Designing a small protein binder for MraZ

The site on MraZ, a transcriptional regulator from Bacteroidales, poses a mixed chemical problem. It combines aromatic and small nonpolar side chains, exposed strand backbone, and charges of both signs. A binder must cover the nonpolar parts while replacing the hydrogen bonds to water that polar groups give up. All structures and binding effects here are computed, and none was measured in an experiment.

Target sequence: MVRFYGTASGKVDDKGRIVLPAAFRDAMVRGGAENMTLIVKMNVQQCCIDLFPAEEWERRSEKVLDNIDPELNAGDAMFWTKYNDGVSTLVPDGKLGRLSIPSELLASAGITKEVVFGGVGYKLQIWNPETRKASLLSEEEFKQTALRLSERK

Starting binder sequence: GLSEEEEKAIKQDKLAKILTYLTNYMIDKLEKEFKEKGIEVKDVEAALQENPDTNEPKMVAIFVKVKGGIHLFLYDKEELKKELEEMEAQ

Backbone model:
């Protein structure tokens, strides 16, 4: 299973591409990814860009689909269309493993040149550096949140 | 020679690899301990907190989900250092 942890800096090149850090490419190989395909979409909280291993995205999409019926419920059909809207498929290219991120996503995330990749386990995120720094919890906030989540049923 | 930007990127890449390996090592160790106690693990999730300026790890939380609830394991910077030393000794 592919897992991403840690943080790495990067830059958008003159052609709008970003090198996937080798640590995260290695994580895909070590996690047994069938191929290097990544699913790219705007994060639900719209602060960053999400990158999912294709297999992980499929698993999560199947869980969502199992809980709706787009063929029998018009609301579910509209939801499912929106859930898949704006999702792109990327494969790192070349020797360095460059990602051609859609310019629309870069703009929505406030990214012009500098980026930070952050691993969050099952997916990878691409952030504007200042936005990511502003979003971090203090150490005490992190501890209290973790304790609260561990108490959920 | 390498530029400052290239050196920073290489250092951060090495740190991301180390954190990935360490977190997976810690997860595997916990899963093994639960299995040895006869406790079925349904899922394991981890969350990491890093220093935004250096990318150094400050804390890791590991959530081990079992039938009866969730067990939380918190690792501060010093505990992570111990875990890293243990992993490297193998």
């Amino acid at each position: 299973m592919v897992r991403f942890y840690g943080t790495a800096s990067g830059k958008v090149d003159d052609k709008g591409r970003i090198v996937l850090p080798a640590a995260f490419r290695d994580a895909m190989v070590r996690g047994g990814a069938e191929n290097m395909t990544l699913i790219v979409k705007m994060n639900v909280q719209q602060c960053c860009i999400d990158l999912f291993p294709a297999e992980e995205w499929e698993r999560r999409s199947e869980k969502v689909l199992d809980n709706i019926d787009p063929e029998l419920n018009a609301g579910d059909a509209m939801f499912w269309t929106k859930y898949n809207d704006g999702v792109s498929t990327l494969v790192p290219d070349g020797k360095l493993g460059r990602l051609s991120i859609p310019s629309e996503l870069l703009a929505s995330a406030g990214i012009t040149k500098e980026v930070v990749f952050g691993g969050v386990g099952y997916k990878l995120q691409i952030w504007n550096p200042e936005t990511r720094k502003a979003s971090l919890l203090s150490e005490e906030e992190f501890k209290q949140t973790a304790l609260r989540l561990s108490e959920r049923k | 020679g390498l530029s400052e930007e290239e050196e920073k990127a290489i250092k951060q890449d090495k740190l991301a690899k180390i954190l990935t390996y360490l977190t997976n090592y810690m997860i595997d160790k916990l899963e093994k301990e639960f299995k040895e106690k006869g406790i079925e693990v349904k899922d394991v999730e981890a969350a990491l907190q890093e220093n935004p300026d250096t990318n150094e790890p400050k804390m890791v939380a590991i959530f081990v989900k079992v039938k009866g609830g969730i067990h939380l394991f918190l690792y501060d910077k010093e505990e992570l250092k111990k875990e890293l030393e243990e992993m490297e000794a193998q």

The 90-residue binder lays its first helix along the target's N-terminal region and the helix carrying target F24, while its strands meet the helix carrying target F142. Each step mutates the parent, meaning the best design so far, and is compared with it.

We begin with A61L+F63M in the binder's second strand, where A61 rests on target F142 and F63 covers target A146, L149 and S150. Predicted binding is weaker, and the pair is dropped. No reliable bound arrangement emerges. Leucine may crowd the target's ring, or methionine may cover less well than phenylalanine, but the effects cannot be separated.

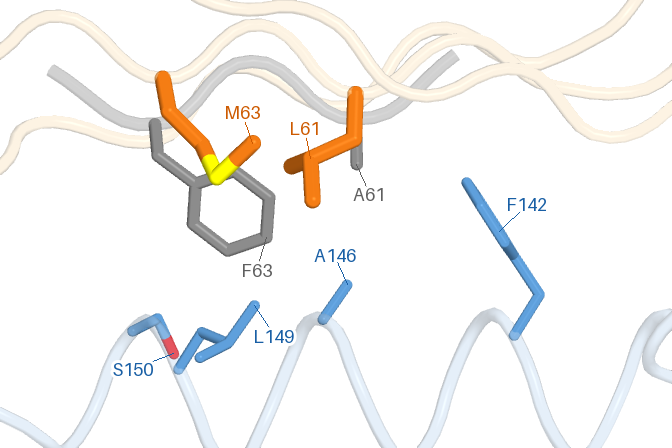
A61L+F63M near target F142, A146, L149 and S150, with old side chains gray, new ones orange and target residues blue. Only one of the repeated predictions is pictured each time, with dashes for its possible hydrogen bonds; the text counts only contacts that most of the models share.

T23V changes a first-helix threonine lying against target Y5. Computed binding goes up sharply, and this design becomes the parent. Valine keeps the contact and has a similar shape, with a methyl replacing the hydroxyl, so it probably spares the cost of burying a polar group against the ring. Elsewhere, binder N24 and I27 now engage target R3, and binder E45 forms a salt bridge with target R60.

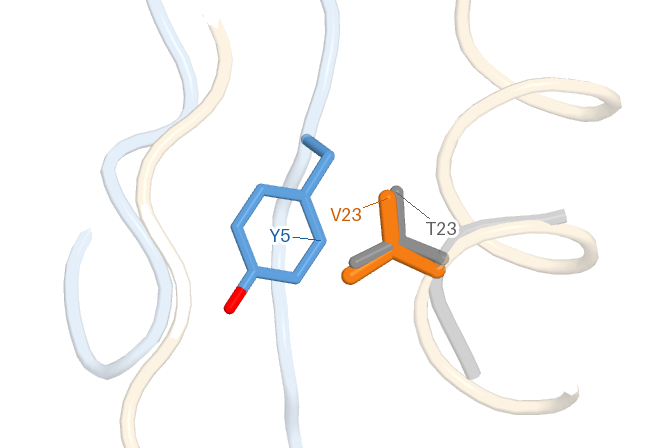
T23V beside target Y5.

One helical turn away, L19A shortens a leucine that only grazes target Y5 and G6. The prediction is essentially unchanged, so leucine stays. Alanine sits against target Y5, and binder D53 loses its salt bridge to target K133. Leucine's extra bulk apparently contributes little.

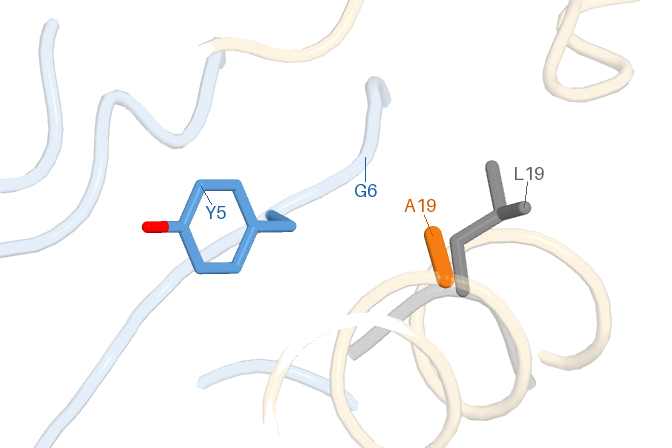
L19A near target Y5 and G6.

L72A makes the same truncation in the third strand, where leucine touches target A146, L147 and S150. The mutant comes out behind in the prediction and is set aside. Alanine reaches only target S150, which neighboring binder F63 no longer touches. This leucine probably supplies useful nonpolar coverage of the target helix.

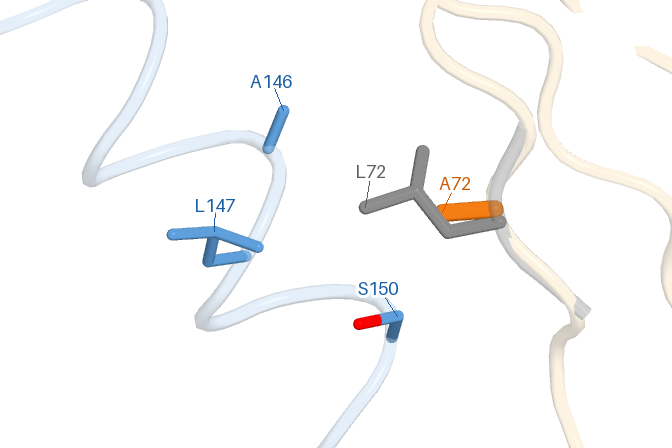
L72A facing target A146, L147 and S150.

L19K puts a positive charge in place of the leucine skimming target Y5 and G6. It is computed to be unfavorable and is not kept. Lysine contacts target G6 but finds no salt bridge, and binder N55 loses its hold on target T7. Since alanine is tolerated, the likely trouble is a long, charged side chain in a partly sheltered spot.

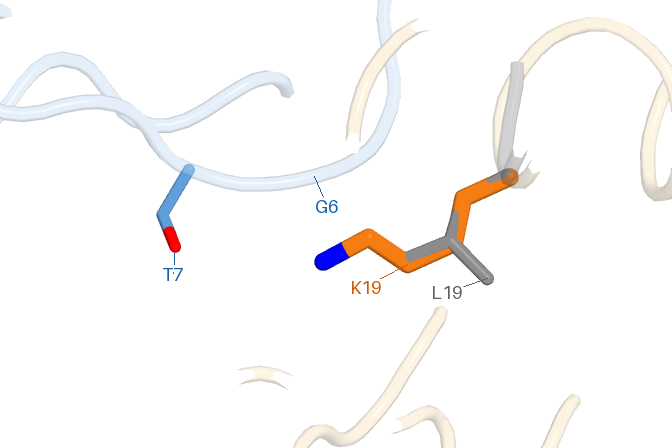
L19K near target G6 and T7.

E5P+D13F alters two first-helix acids. E5 pairs with target K11, while D13 lies against target A22 and A23 and hydrogen-bonds to their backbone. Predicted binding is much weaker, so the parent stands. Proline makes no lasting target contact, and phenylalanine touches target A22 without the hydrogen bonds. Either loss could matter, as could proline's tendency to disturb helices.

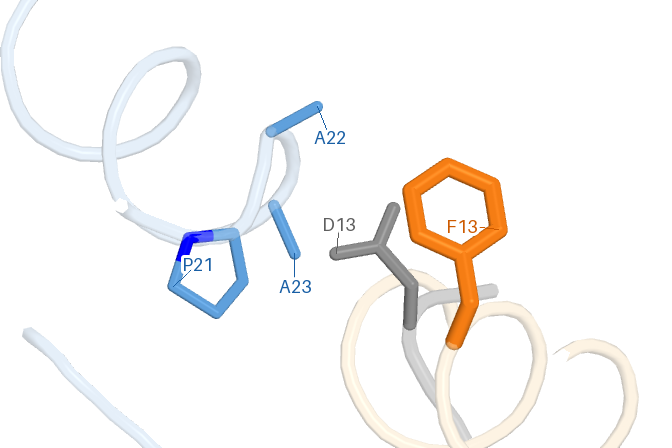
D13F beside target P21, A22 and A23.

Y21W enlarges a first-helix ring that hydrogen-bonds to target D26 and leans on target R30. Computed binding hardly moves, and tyrosine is retained. Tryptophan makes the same interactions, suggesting that a larger ring has little to add.

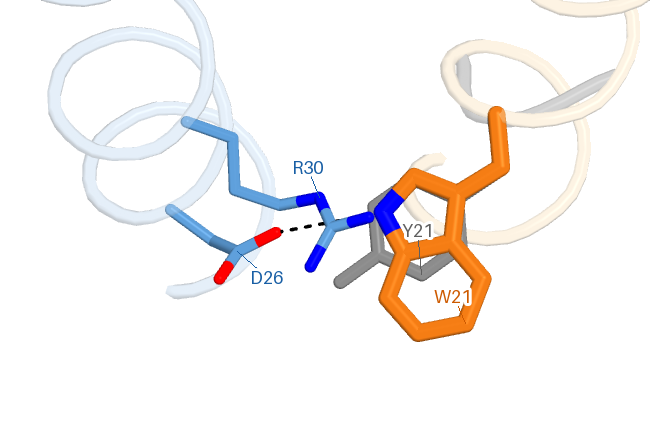
Y21W with target D26 and R30.

Farther along that helix, I27L rearranges the branching of a side chain touching target R3. The mutant is predicted to be about level with the parent, which stays. Leucine reaches target Y5 as well as R3, but binder E45 loses its salt bridge and binder E50 its hydrogen bond to the backbone of target T7. Gains and losses may cancel.

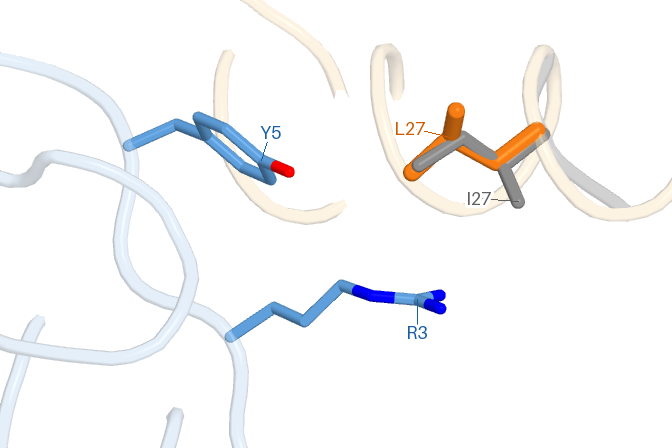
I27L near target R3 and Y5.

E5D+M59L shortens the acid paired with target K11 and replaces a second-strand methionine lying on target E139 and F142. This design is expected to be a stronger binder, and both mutations carry forward. Aspartate keeps the salt bridge and nestles against target K11, though it remains near the like-charged target E114. Leucine adds contact with target K143. Closer packing at either site could outweigh the backbone hydrogen bonds lost by binder Q49 and E50, but neither mutation can be credited alone.

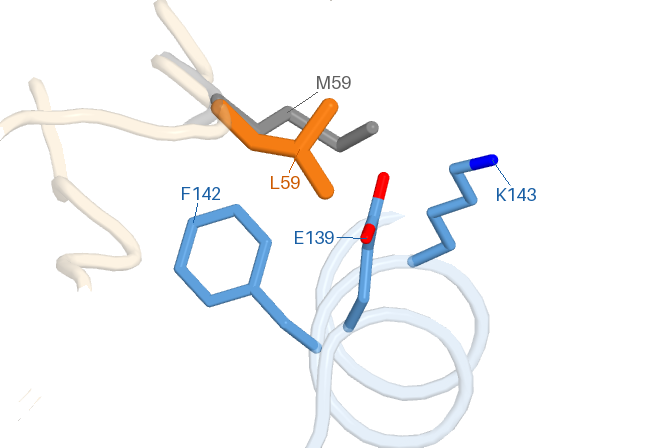
M59L against target E139, F142 and K143.

In the first strand, E50T replaces a glutamate that hydrogen-bonds to target T7 and forms a salt bridge with target R132. Computed binding goes down steeply, and glutamate stays. Threonine scarcely reaches either partner, probably lacking both the length and the charge to link them.

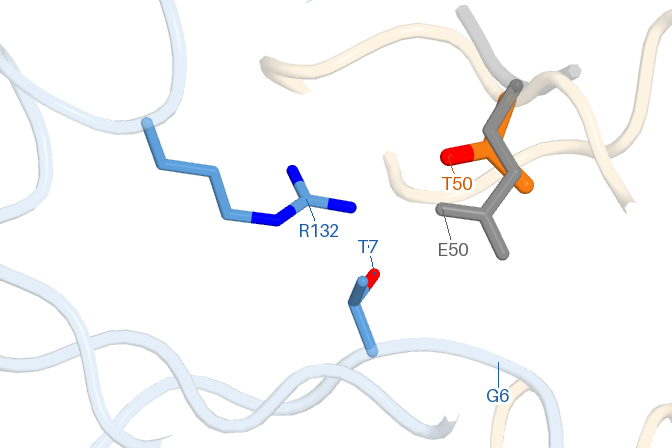
E50T near target G6, T7 and R132.

Next door, Q49F changes a glutamine that hydrogen-bonds to the backbone of target L137 and lies along target S138, E139 and F142. The prediction shows no real difference, and the mutation is not adopted. Phenylalanine covers the same stretch without the hydrogen bond, so nonpolar contact may compensate for it.

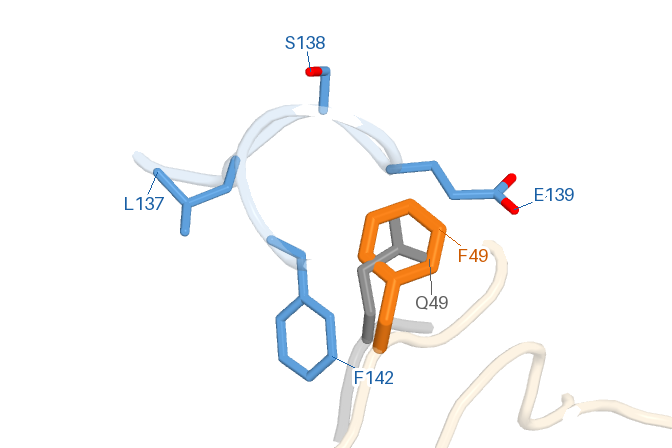
Q49F along target L137, S138, E139 and F142.

A61G removes the methyl group resting on target F142. This is computed to be highly unfavorable, and alanine is kept. The model yields no dependable complex. Glycine may leave a cavity and loosen the strand. The earlier leucine result is consistent with a close fit for alanine, although F63M confounds that comparison.

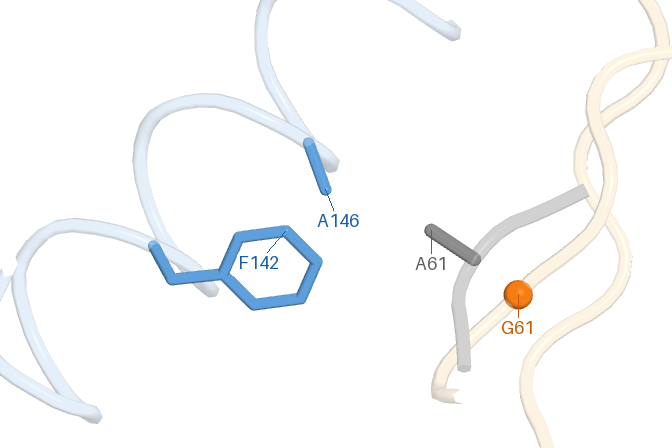
A61G facing target F142 and A146.

Y21R replaces the tyrosine that, in the current parent, leans on target R30. It comes out ahead in the prediction and becomes the parent. Arginine retains that contact despite the like charge and forms a salt bridge with target D26, which binder K17 gives up. Binder T20 also gains contact with target A27. Because tryptophan made little difference, charge pairing seems a likelier explanation than size.

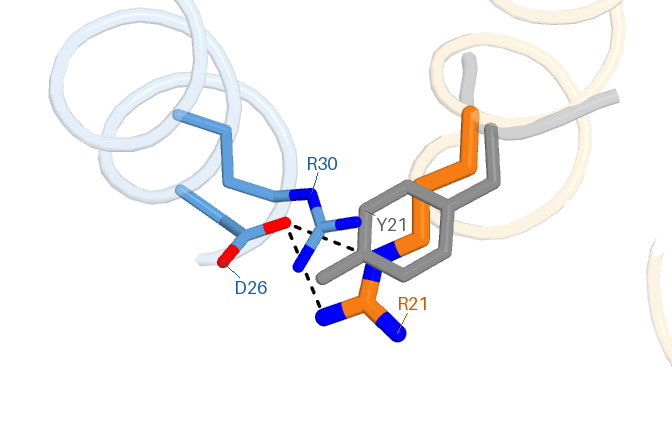
Y21R with target D26 and R30.

E50V puts a nonpolar side chain in place of the glutamate linking target T7 and R132. The result is expected to be a weaker binder and is discarded. Valine touches target L136 instead, binder N55 hydrogen-bonds to target R132, and binder R21 loses its salt bridge. As with threonine, losing the long acid is the likely cost, perhaps partly offset here by the new contacts.

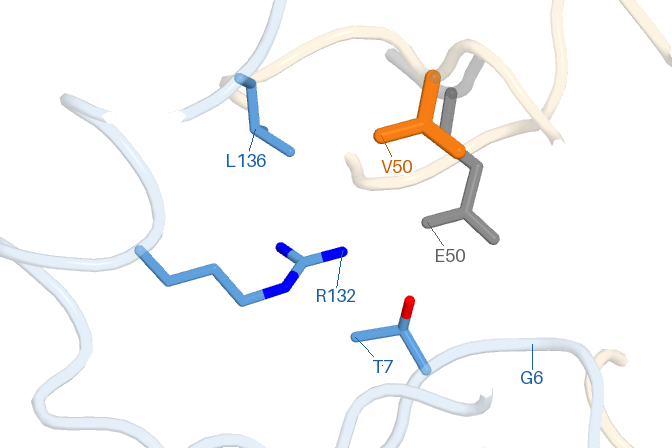
E50V near target G6, T7, R132 and L136.

A16K lengthens a first-helix alanine tucked against target G6 and F24. Predicted binding is far weaker, so the parent is unchanged. No trustworthy binding geometry is found. A spot this close to the target probably has no room for lysine and no partner for its charge.

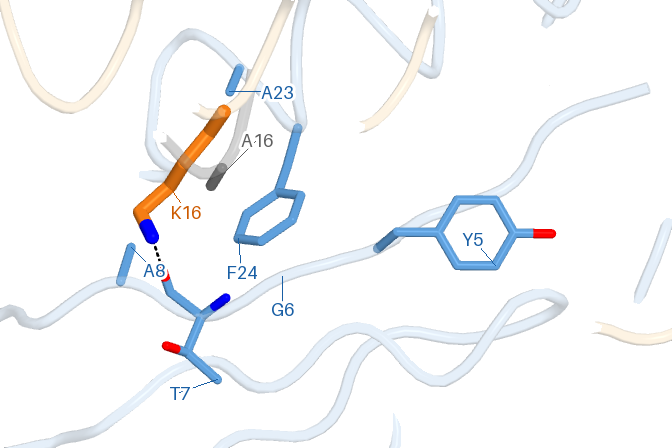
A16K amid target Y5, G6, T7, A8, A23 and F24.

L48M exchanges the first-strand leucine on target Y5 for an unbranched side chain. The design falls far behind in the prediction and is dropped. Methionine only brushes target Y5, G6 and F142, while binder I27 loses contact with target Y5 and binder N24 its hydrogen bond to the backbone of target R3. Leucine's shape may organize the packing around this ring.

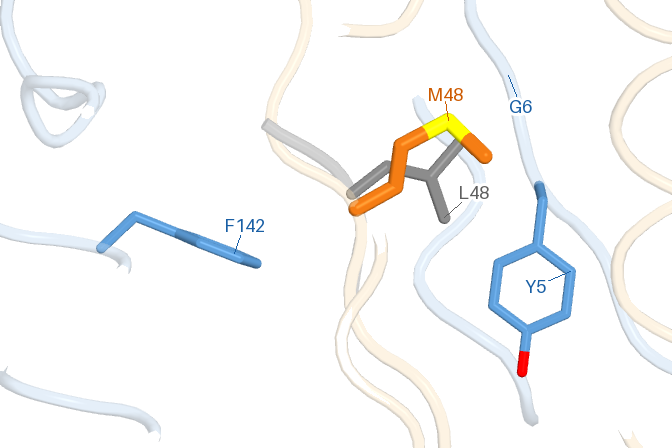
L48M near target Y5, G6 and F142.

L48Q+N55D changes that same leucine on target Y5, along with a loop asparagine that hydrogen-bonds to the backbone of target T7. Computed binding goes down greatly, and neither mutation is kept. Glutamine touches target Y5 and hydrogen-bonds to the backbone of target G6 and G119, while aspartate almost loses touch with target T7. Binder N24 again loses its backbone bond. The outcome fits a preference for leucine, but N55D may share the blame.

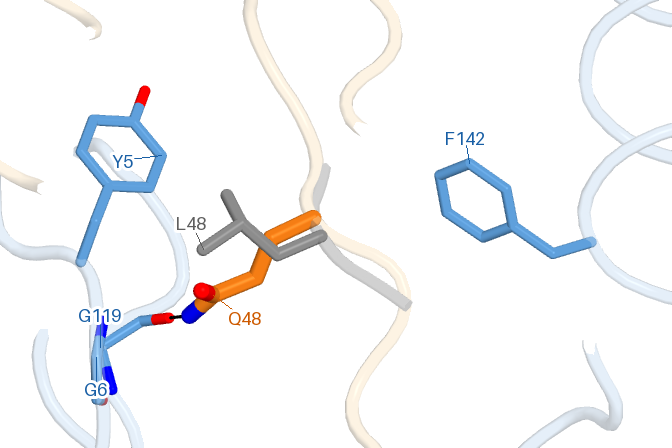
L48Q near target Y5, G6, G119 and F142.

The best design overall carries E5D+Y21R+T23V+M59L. It is predicted to bind much more strongly than the starting design, with a confidently modelled interface.

Final binder sequence: GLSEDEEKAIKQDKLAKILTRLVNYMIDKLEKEFKEKGIEVKDVEAALQENPDTNEPKLVAIFVKVKGGIHLFLYDKEELKKELEEMEAQ

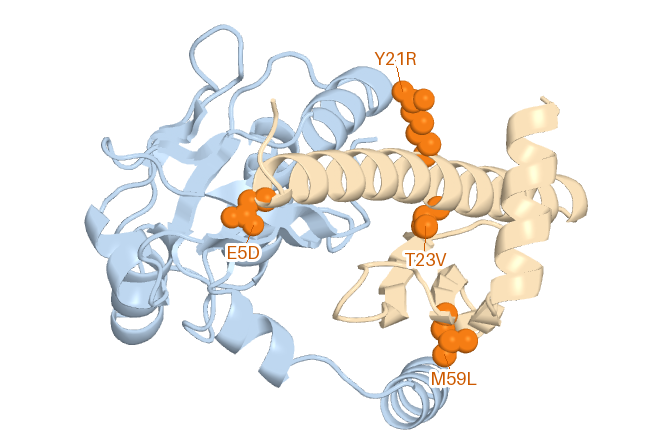
The final complex, with the target pale blue, the binder pale orange and side chains that differ from the start as orange spheres.

For this target, the predictions favor well-fitted nonpolar side chains around its aromatic residues. Target Y5 is best served by valine at binder position 23 and leucine at 48, where even methionine is a poor substitute. Alanine suits binder positions 16 and 61, against target F24 and F142 respectively, and leucine at 72 covers the helix around target A146. Binder D5 and L59 are favored as a pair, while the case for D13 and N55, both backbone hydrogen-bond partners, and for F63 rests on combined mutations.

Charge is favored where it reaches a partner, as with binder E50 at target R132 and binder R21 at target D26. Binder positions 19, 27 and 49 tolerate the nonpolar alternatives tried. The predictions argue against lysine at 16 or 19, glycine at 61, short neutral side chains at 50, and trimming the leucine at 72.